Minibinder design against a bacterial DUF4160 domain-containing protein

Target sequence: MSYWNYRVIRRYHEESETETFHIHEVYYSDDHNIEAWTASAIAPMGETLPELQEDIEFMAKAFEGPVLVEKSESGKEILVEFEEVIHEEKRQKRRY

Starting binder: QSILEKSLKLRALLRARMEEIGADRLSISERKAIAEEIIREDPDLQMDEGDLLRIAQRSGPDIEIKIVQ

Co-folded model of the target and the binder:
């Protein structure tokens, strides 16, 4: 069954040598392969305060999955896991 | 039909309807009602209520979807 969820996408800014992290909608095939994602980061939204809160709670689940990065491969753009961010976070947490 | 294909088609049809009416005149609830009319005309676009609400919430022209080829 195809589905979508919220995921974290990391962007690296070479000019400033900084990174930012964003929430995106990510779409999956029946085989659980990523087939699409929103080009822009998504802000939480609702028509009522409870709906906004529910959307934020769904977005919080994005932290349960690995951070993703956009990558050009074989002439197409794909999303892949950012393993260096995961390793760096684990080393920093262990230092404290 | 995948949720991606349904979402792309519904977003396109909804945006076309909103452009005809004037998007500034439509609340999110009104956009959802229009999306429901579209689904009545094409039941293959049926999706759960939460997905429908999010499409209505994010129906502006600045939301683009990148597709893996």
């Amino acid at each position: 069954m195809s589905y979508w969820n919220y995921r974290v996408i990391r962007r690296y800014h070479e000019e400033s040598e900084t990174e930012t992290f964003h929430i995106h909608e990510v779409y999956y095939s029946d085989d659980h392969n990523i087939e699409a994602w929103t080009a822009s980061a998504i802000a939480p939204m609702g028509e009522t305060l409870p709906e906004l809160q529910e959307d934020i709670e769904f977005m919080a689940k994005a932290f349960e999955g690995p951070v993703l990065v956009e990558k050009s491969e074989s002439g197409k753009e794909i999303l892949v896991e950012f393993e260096e961010v995961i390793h760096e976070e684990k080393r920093q947490k262990r230092r404290y | 039909q995948s949720i991606l294909e349904k979402s792309l088609k519904l977003r396109a049809l909804l945006r076309a309807r909103m452009e005809e009416i004037g998007a500034d005149r439509l609340s999110i609830s009104e956009r959802k009602a229009i999306a429901e009319e579209i689904i009545r005309e094409d039941p293959d676009l049926q999706m759960d209520e939460g997905d429908l609400l999010r499409i209505a919430q994010r129906s502006g022209p600045d939301i683009e979807i990148k597709i893996v080829q």

All structures here, and all judgments of whether an edit strengthens, weakens or preserves binding, are computed rather than measured.

1. Logged p.Arg58His. Predicted affinity for the target: maintained. In a binder loop, Arg58 forms salt bridges with target Glu25 and Asp55, hydrogen bonds to Tyr6 and the Ala43 backbone, and rests against Ile42. The shorter histidine keeps only Ile42 and a hydrogen bond to Asp55, so the arginine's network seems less important than it looks. The starting binder remains the template, the best design so far.

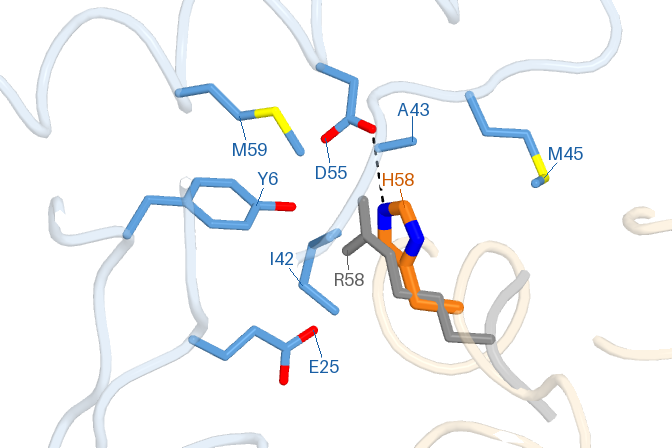
p.Arg58His near target Tyr6, Glu25, Ile42 and Asp55, with the old side chain gray, the new one orange and target residues blue. These views use one predicted model apiece and draw its polar contacts as dashes; the description keeps to bonds found in a majority of the models.

2. Binding is evaluated for p.Arg58Phe, which neither helps nor hurts in the prediction. Phenylalanine holds none of the arginine's contacts steadily. Elsewhere, binder Ile3 gains packing against target Trp4 and Tyr27, and binder Lys32 pairs with target Glu47, which may compensate. The edit is not kept.

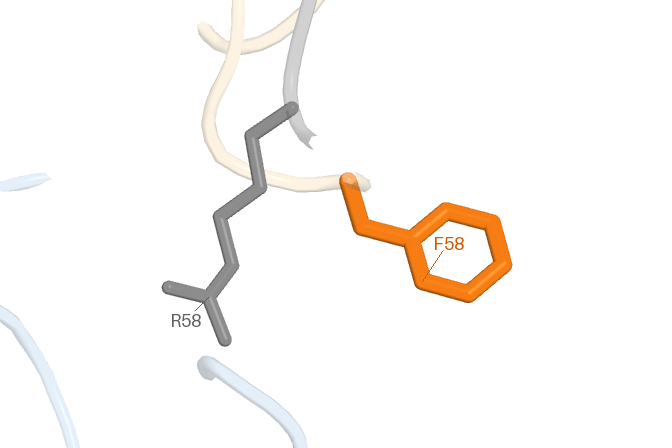
p.Arg58Phe, with the old binder laid onto the new pose and no target residue near enough to draw.

3. The combination p.Arg58Tyr, p.Ile67Gly and p.Gln69Phe compromises predicted affinity. The complex cannot be modelled reliably, so the new contacts are unknown. In the template, Ile67 and Gln69 only graze the target. Glycine could loosen the binder strand that runs alongside target Trp37, but no single edit can be blamed. The template stands.

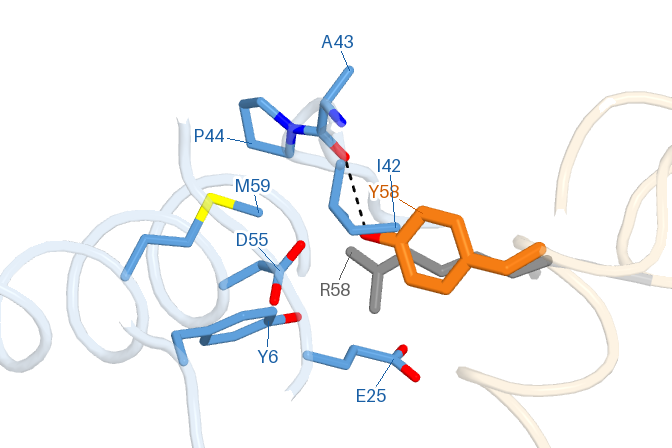
p.Arg58Tyr near target Tyr6, Glu25, Ile42 and Asp55.

4. Entry note: the p.Lys66Ile variant is predicted to bind about as tightly as the template. This strand position loses its salt bridges to target Glu70 and Glu77, but retains backbone pairing with Trp37 and packing against Trp37, Ala39 and Glu77. Pairing and packing appear to matter more here than charge. Lys66 stays.

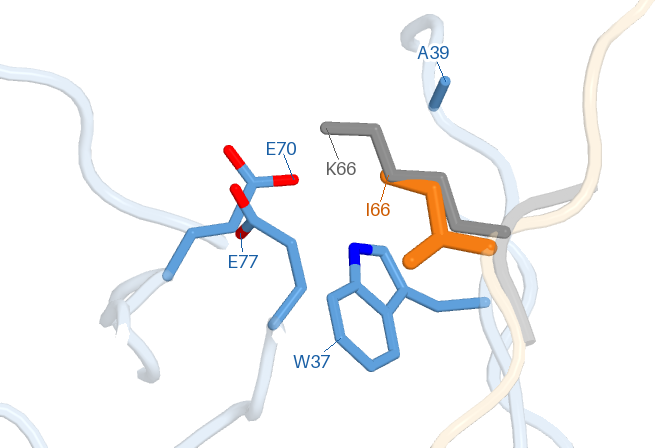
p.Lys66Ile beside target Trp37, Ala39, Glu70 and Glu77.

5. Logged p.Ile3Phe, p.Leu4Tyr and p.Ile63Val. Predicted affinity: greatly worsened. In the template's first helix, Ile3 lies against target Ser2 and Tyr3, and Leu4 against target Tyr27, Glu35 and Ala36; the binder's loop residue Ile63 makes only marginal contact. The variant has no dependable docked structure. Two aromatic rings may crowd the helix contact, though the edits are not separated. All are dropped.

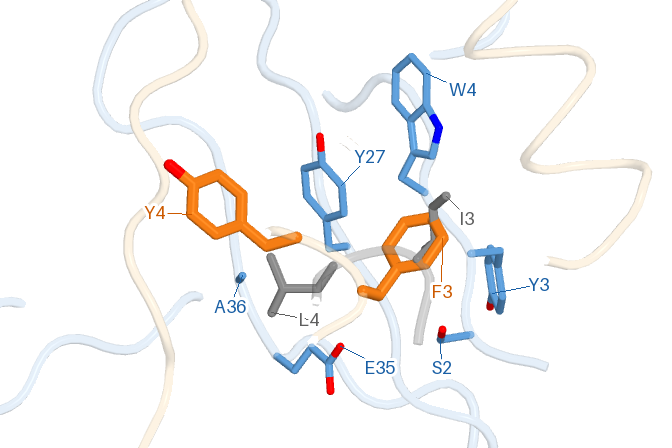
p.Ile3Phe and p.Leu4Tyr near target Ser2, Tyr3, Tyr27, Glu35 and Ala36.

6. Binding is evaluated for p.Leu4Met, which is predicted to hurt it. Even this conservative edit leaves the binder's placement uncertain. Methionine is hydrophobic too, but longer and more flexible, suggesting that the target patch of Tyr27, Glu35 and Ala36 suits leucine's particular branched shape. Leu4 stays.

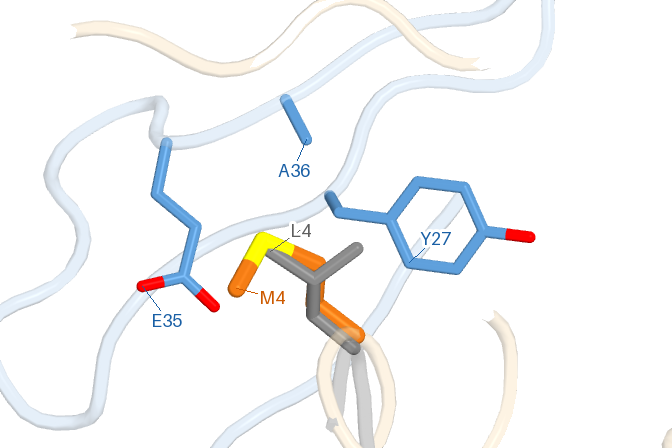
p.Leu4Met beside target Tyr27, Glu35 and Ala36.

7. The p.Arg54Glu edit severely compromises predicted affinity. From the binder's third helix, Arg54 packs against target Trp4 and Phe58, hydrogen bonds to Tyr6 and forms a salt bridge with Asp55. With glutamate, no convincing complex emerges. A negative charge near target Asp55 and Glu25 probably replaces attraction with repulsion. The template is unchanged.

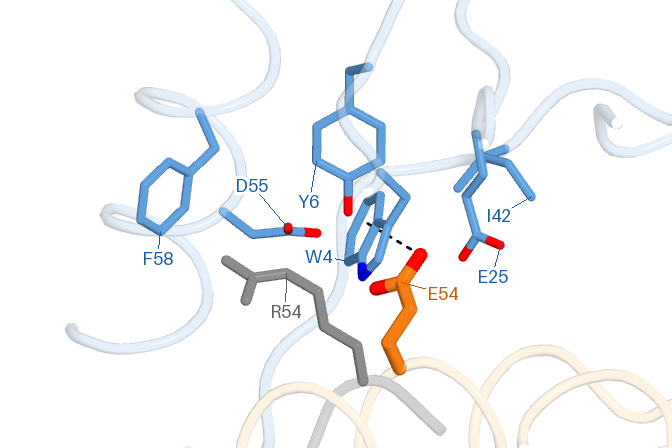
p.Arg54Glu near target Trp4, Tyr6, Glu25, Asp55 and Phe58.

8. Entry note: the p.Gln57Lys variant is predicted to bind more tightly than the template. Also on the third helix, lysine preserves glutamine's packing against target Met45 and the hydrogen bond to its backbone, and adds a salt bridge to target Asp55. Binder Arg54 leaves target Asp55 and Phe58 for a salt bridge with Glu25 and a hydrogen bond to Tyr27. The gain plausibly comes from these two positive side chains each having an acidic partner. This variant becomes the template.

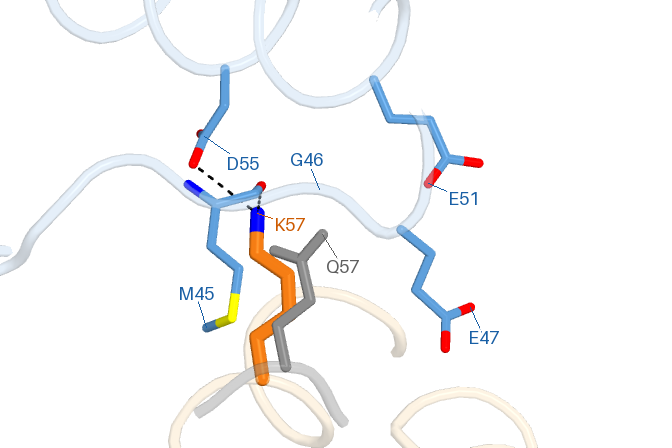
p.Gln57Lys near target Met45, Glu47, Glu51 and Asp55.

9. Logged p.Arg58His, now alongside Lys57. Predicted affinity: maintained. Histidine gives up the arginine's salt bridges and hydrogen bonds and retains only packing against target Ile42. Binder Arg54 and Lys57 already serve the two target acids, which may make another charge redundant. The edit is not adopted at this step.

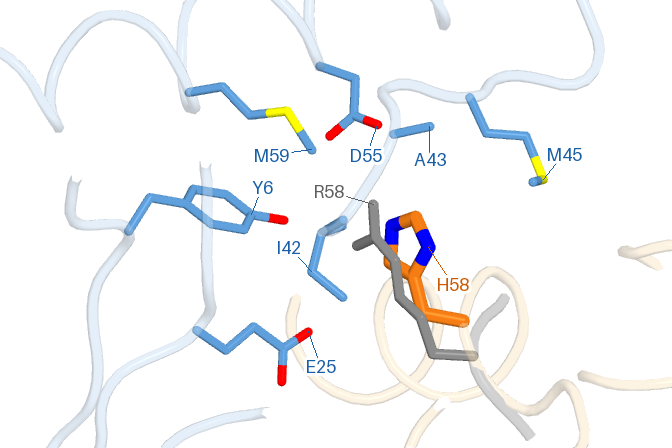
p.Arg58His near target Glu25, Ile42, Met45 and Asp55.

10. Binding is evaluated for p.Leu4Ala, p.Lys57Thr and p.Ile67Pro, which together are predicted to hurt it badly. No trustworthy arrangement is found, and each edit is suspect. Alanine offers little to pack against target Tyr27, threonine cannot form a salt bridge with target Asp55, and proline tends to disrupt a strand. None is carried forward.

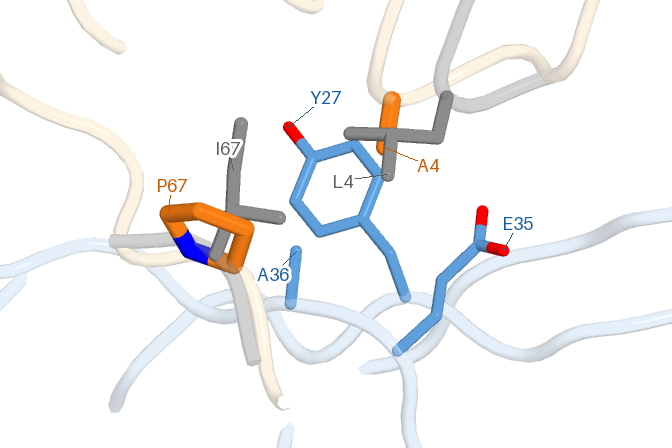
p.Leu4Ala and p.Ile67Pro near target Tyr27, Glu35 and Ala36.

11. The p.Arg54Pro edit compromises predicted affinity. Proline still touches target Trp4 but loses arginine's salt bridge to Glu25 and hydrogen bond to Tyr27, along with the packing against both. It has neither charge nor a hydrogen-bond donor, and may also strain the helix. The template holds.

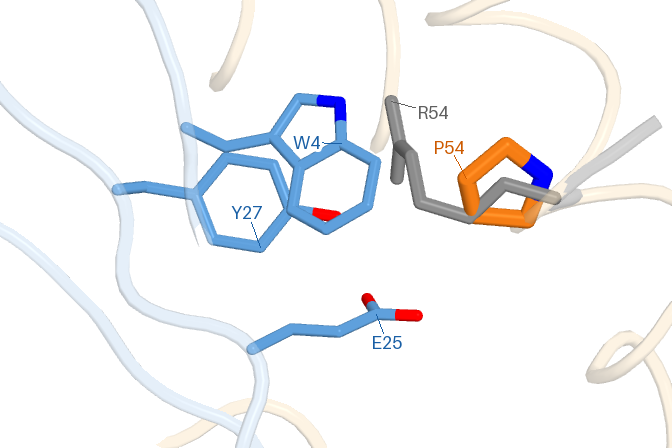
p.Arg54Pro beside target Trp4, Glu25 and Tyr27.

12. Entry note: the p.Arg54His variant is predicted to bind less tightly than the template. Histidine packs against target Trp4, Tyr6 and Glu25 and hydrogen bonds to Glu25, but the salt bridge and the bond to Tyr27 disappear. Binder Arg58 also loses its bridge to target Glu25. A short, mostly neutral ring seems a poor substitute for arginine's reach and charge, and Arg54 stays.

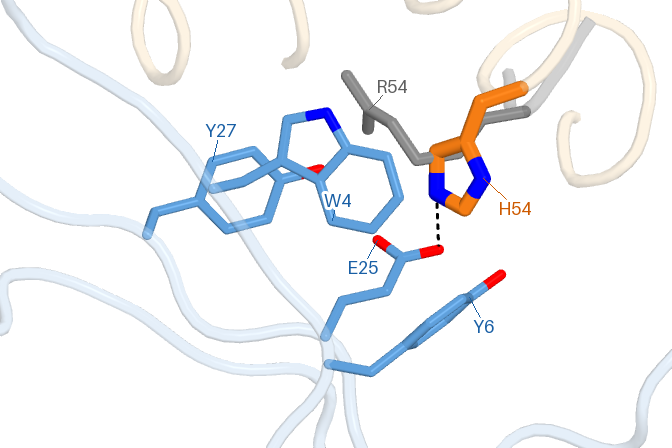
p.Arg54His beside target Trp4, Tyr6, Glu25 and Tyr27.

13. Logged p.Ser7Thr, p.Arg58His and p.Val68Ile. Predicted affinity: improved. On the binder's first helix, Thr7 rests against target Tyr27 as serine does. His58 trades arginine's polar contacts for packing against target Ile42 and Met45. Near the binder's C-terminus, Ile68 keeps valine's backbone pairing with target Glu35 and packing against Glu35 and Trp37, and also reaches Ile78. Since p.Arg58His alone is neutral, the extra nonpolar surface at binder positions 7 and 68 is a plausible source of the gain, though neither edit is isolated. All three enter the template.

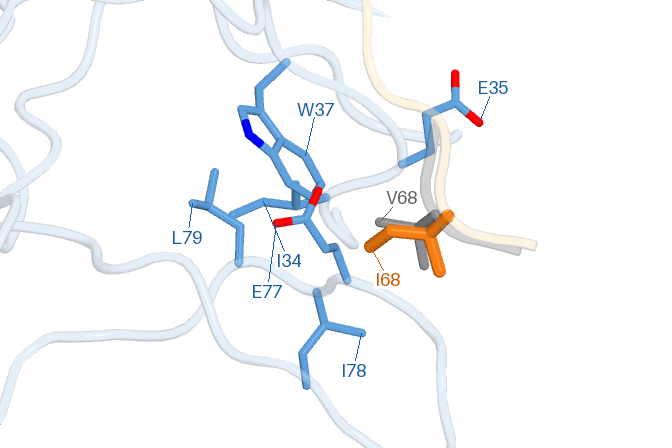
p.Val68Ile near target Glu35, Trp37 and Ile78.

14. Binding is evaluated for p.Ser59Thr, p.Ile63Phe and p.Ile67Val, which together hurt it in the prediction. Binder position 59 makes no lasting contact either way. Phe63 packs against target Ile42 and Val67 against target Ala36, where the isoleucines only brush the surface. However, binder Arg11 loses its salt bridge to target Glu25, and a new hydrogen bond from binder His58 to that acid may not make up for it. The set is dropped.

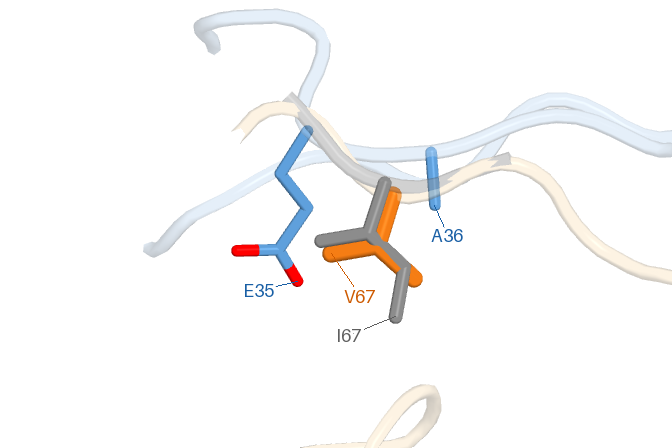
p.Ile67Val beside target Glu35 and Ala36.

15. The p.Gly50Ile edit compromises predicted affinity. Glycine, in the binder's third helix, has no stable contact with the target, whereas isoleucine packs against target Phe58. No contact is lost, so the contacts do not explain the decline. Gly50 stays.

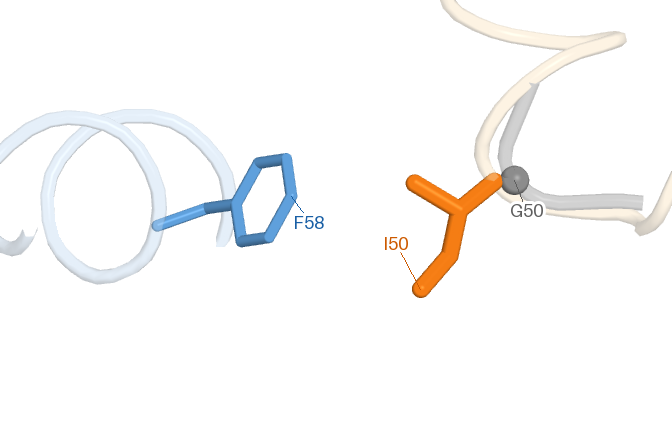
p.Gly50Ile beside target Phe58.

16. Entry note: the variant with p.Arg54Leu, p.Lys66Trp and p.Ile67Lys is predicted to bind far less tightly than the template. Its position on the target is unresolved. Leucine cannot supply arginine's bonds to target Glu25 and Tyr27, consistent with the earlier losses at binder position 54. The two strand edits could also disturb pairing with target Trp37, so the cause remains open. None is kept.

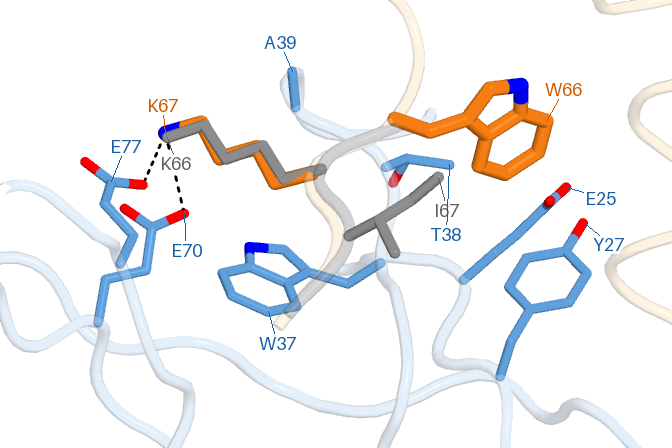
p.Lys66Trp and p.Ile67Lys near target Tyr27, Trp37, Glu70 and Glu77.

17. Logged p.Ile63Phe alone. Predicted affinity: greatly worsened. As in step 14, the ring packs against target Ile42, while binder Arg11 loses target Glu25. Binder Ile3 also parts from target Trp4, and binder Asp62 loses its backbone hydrogen bond to target Ser40. The bulky ring appears to win local contact by unsettling the wider interface, and probably contributes to the decline in step 14. Ile63 stays.

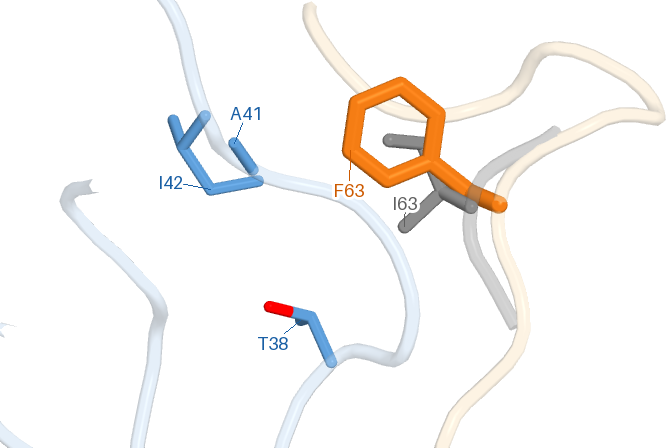
p.Ile63Phe near target Thr38, Ala41 and Ile42.

18. Binding is evaluated for p.Arg54Tyr, which is predicted to hurt it. Tyrosine packs against target Trp4 and Tyr6 but forms neither the salt bridge to Glu25 nor the hydrogen bond to Tyr27. Aromatic packing apparently cannot replace those polar contacts. The template is retained.

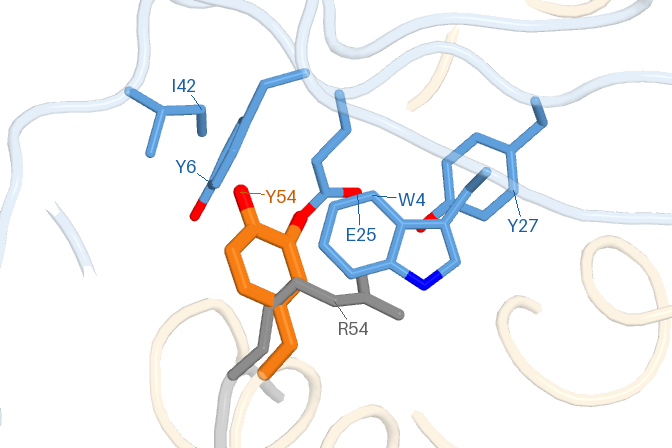
p.Arg54Tyr near target Trp4, Tyr6, Glu25 and Tyr27.

The best design overall is the template from step 13, carrying p.Ser7Thr, p.Gln57Lys, p.Arg58His and p.Val68Ile. It has a confidently modelled interface and is predicted to bind far better than the starting binder.

Final sequence: QSILEKTLKLRALLRARMEEIGADRLSISERKAIAEEIIREDPDLQMDEGDLLRIAKHSGPDIEIKIIQ

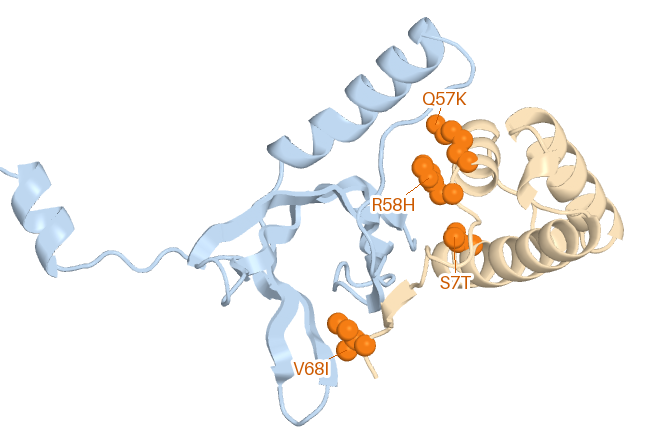
The final complex, with the target pale blue, the binder pale orange and side chains that differ from the start as orange spheres.

Against this target, the predictions favor long, positive side chains facing Glu25 and Asp55. Binder Arg54 pairs with target Glu25 while touching Trp4 and Tyr27, and every replacement tried fares worse. Binder Arg11 shares that acid, and binder Lys57 pairs with target Asp55. Binder position 58 needs no charge: histidine lying against target Ile42 and Met45 suffices.

The predictions also favor modest, branched side chains for packing: binder Leu4 and Thr7 against target Tyr27, and binder Ile68 against target Trp37 and Ile78, although Thr7 and Ile68 are only tested together. Binder positions 64, 66 and 68 pair through the backbone with target Ala39, Trp37 and Glu35, and position 66 accepts either lysine or isoleucine. Binder Ile3 against the target's N-terminus, and binder Ile28 and Ser29 against target Glu47, persist in the final model without being tested individually.

The edits to avoid, by these predictions, are an acidic or uncharged residue at binder position 54, methionine at 4, isoleucine at 50 and phenylalanine at 63. Glycine or proline in the binder strand is suspect, though seen only in combinations.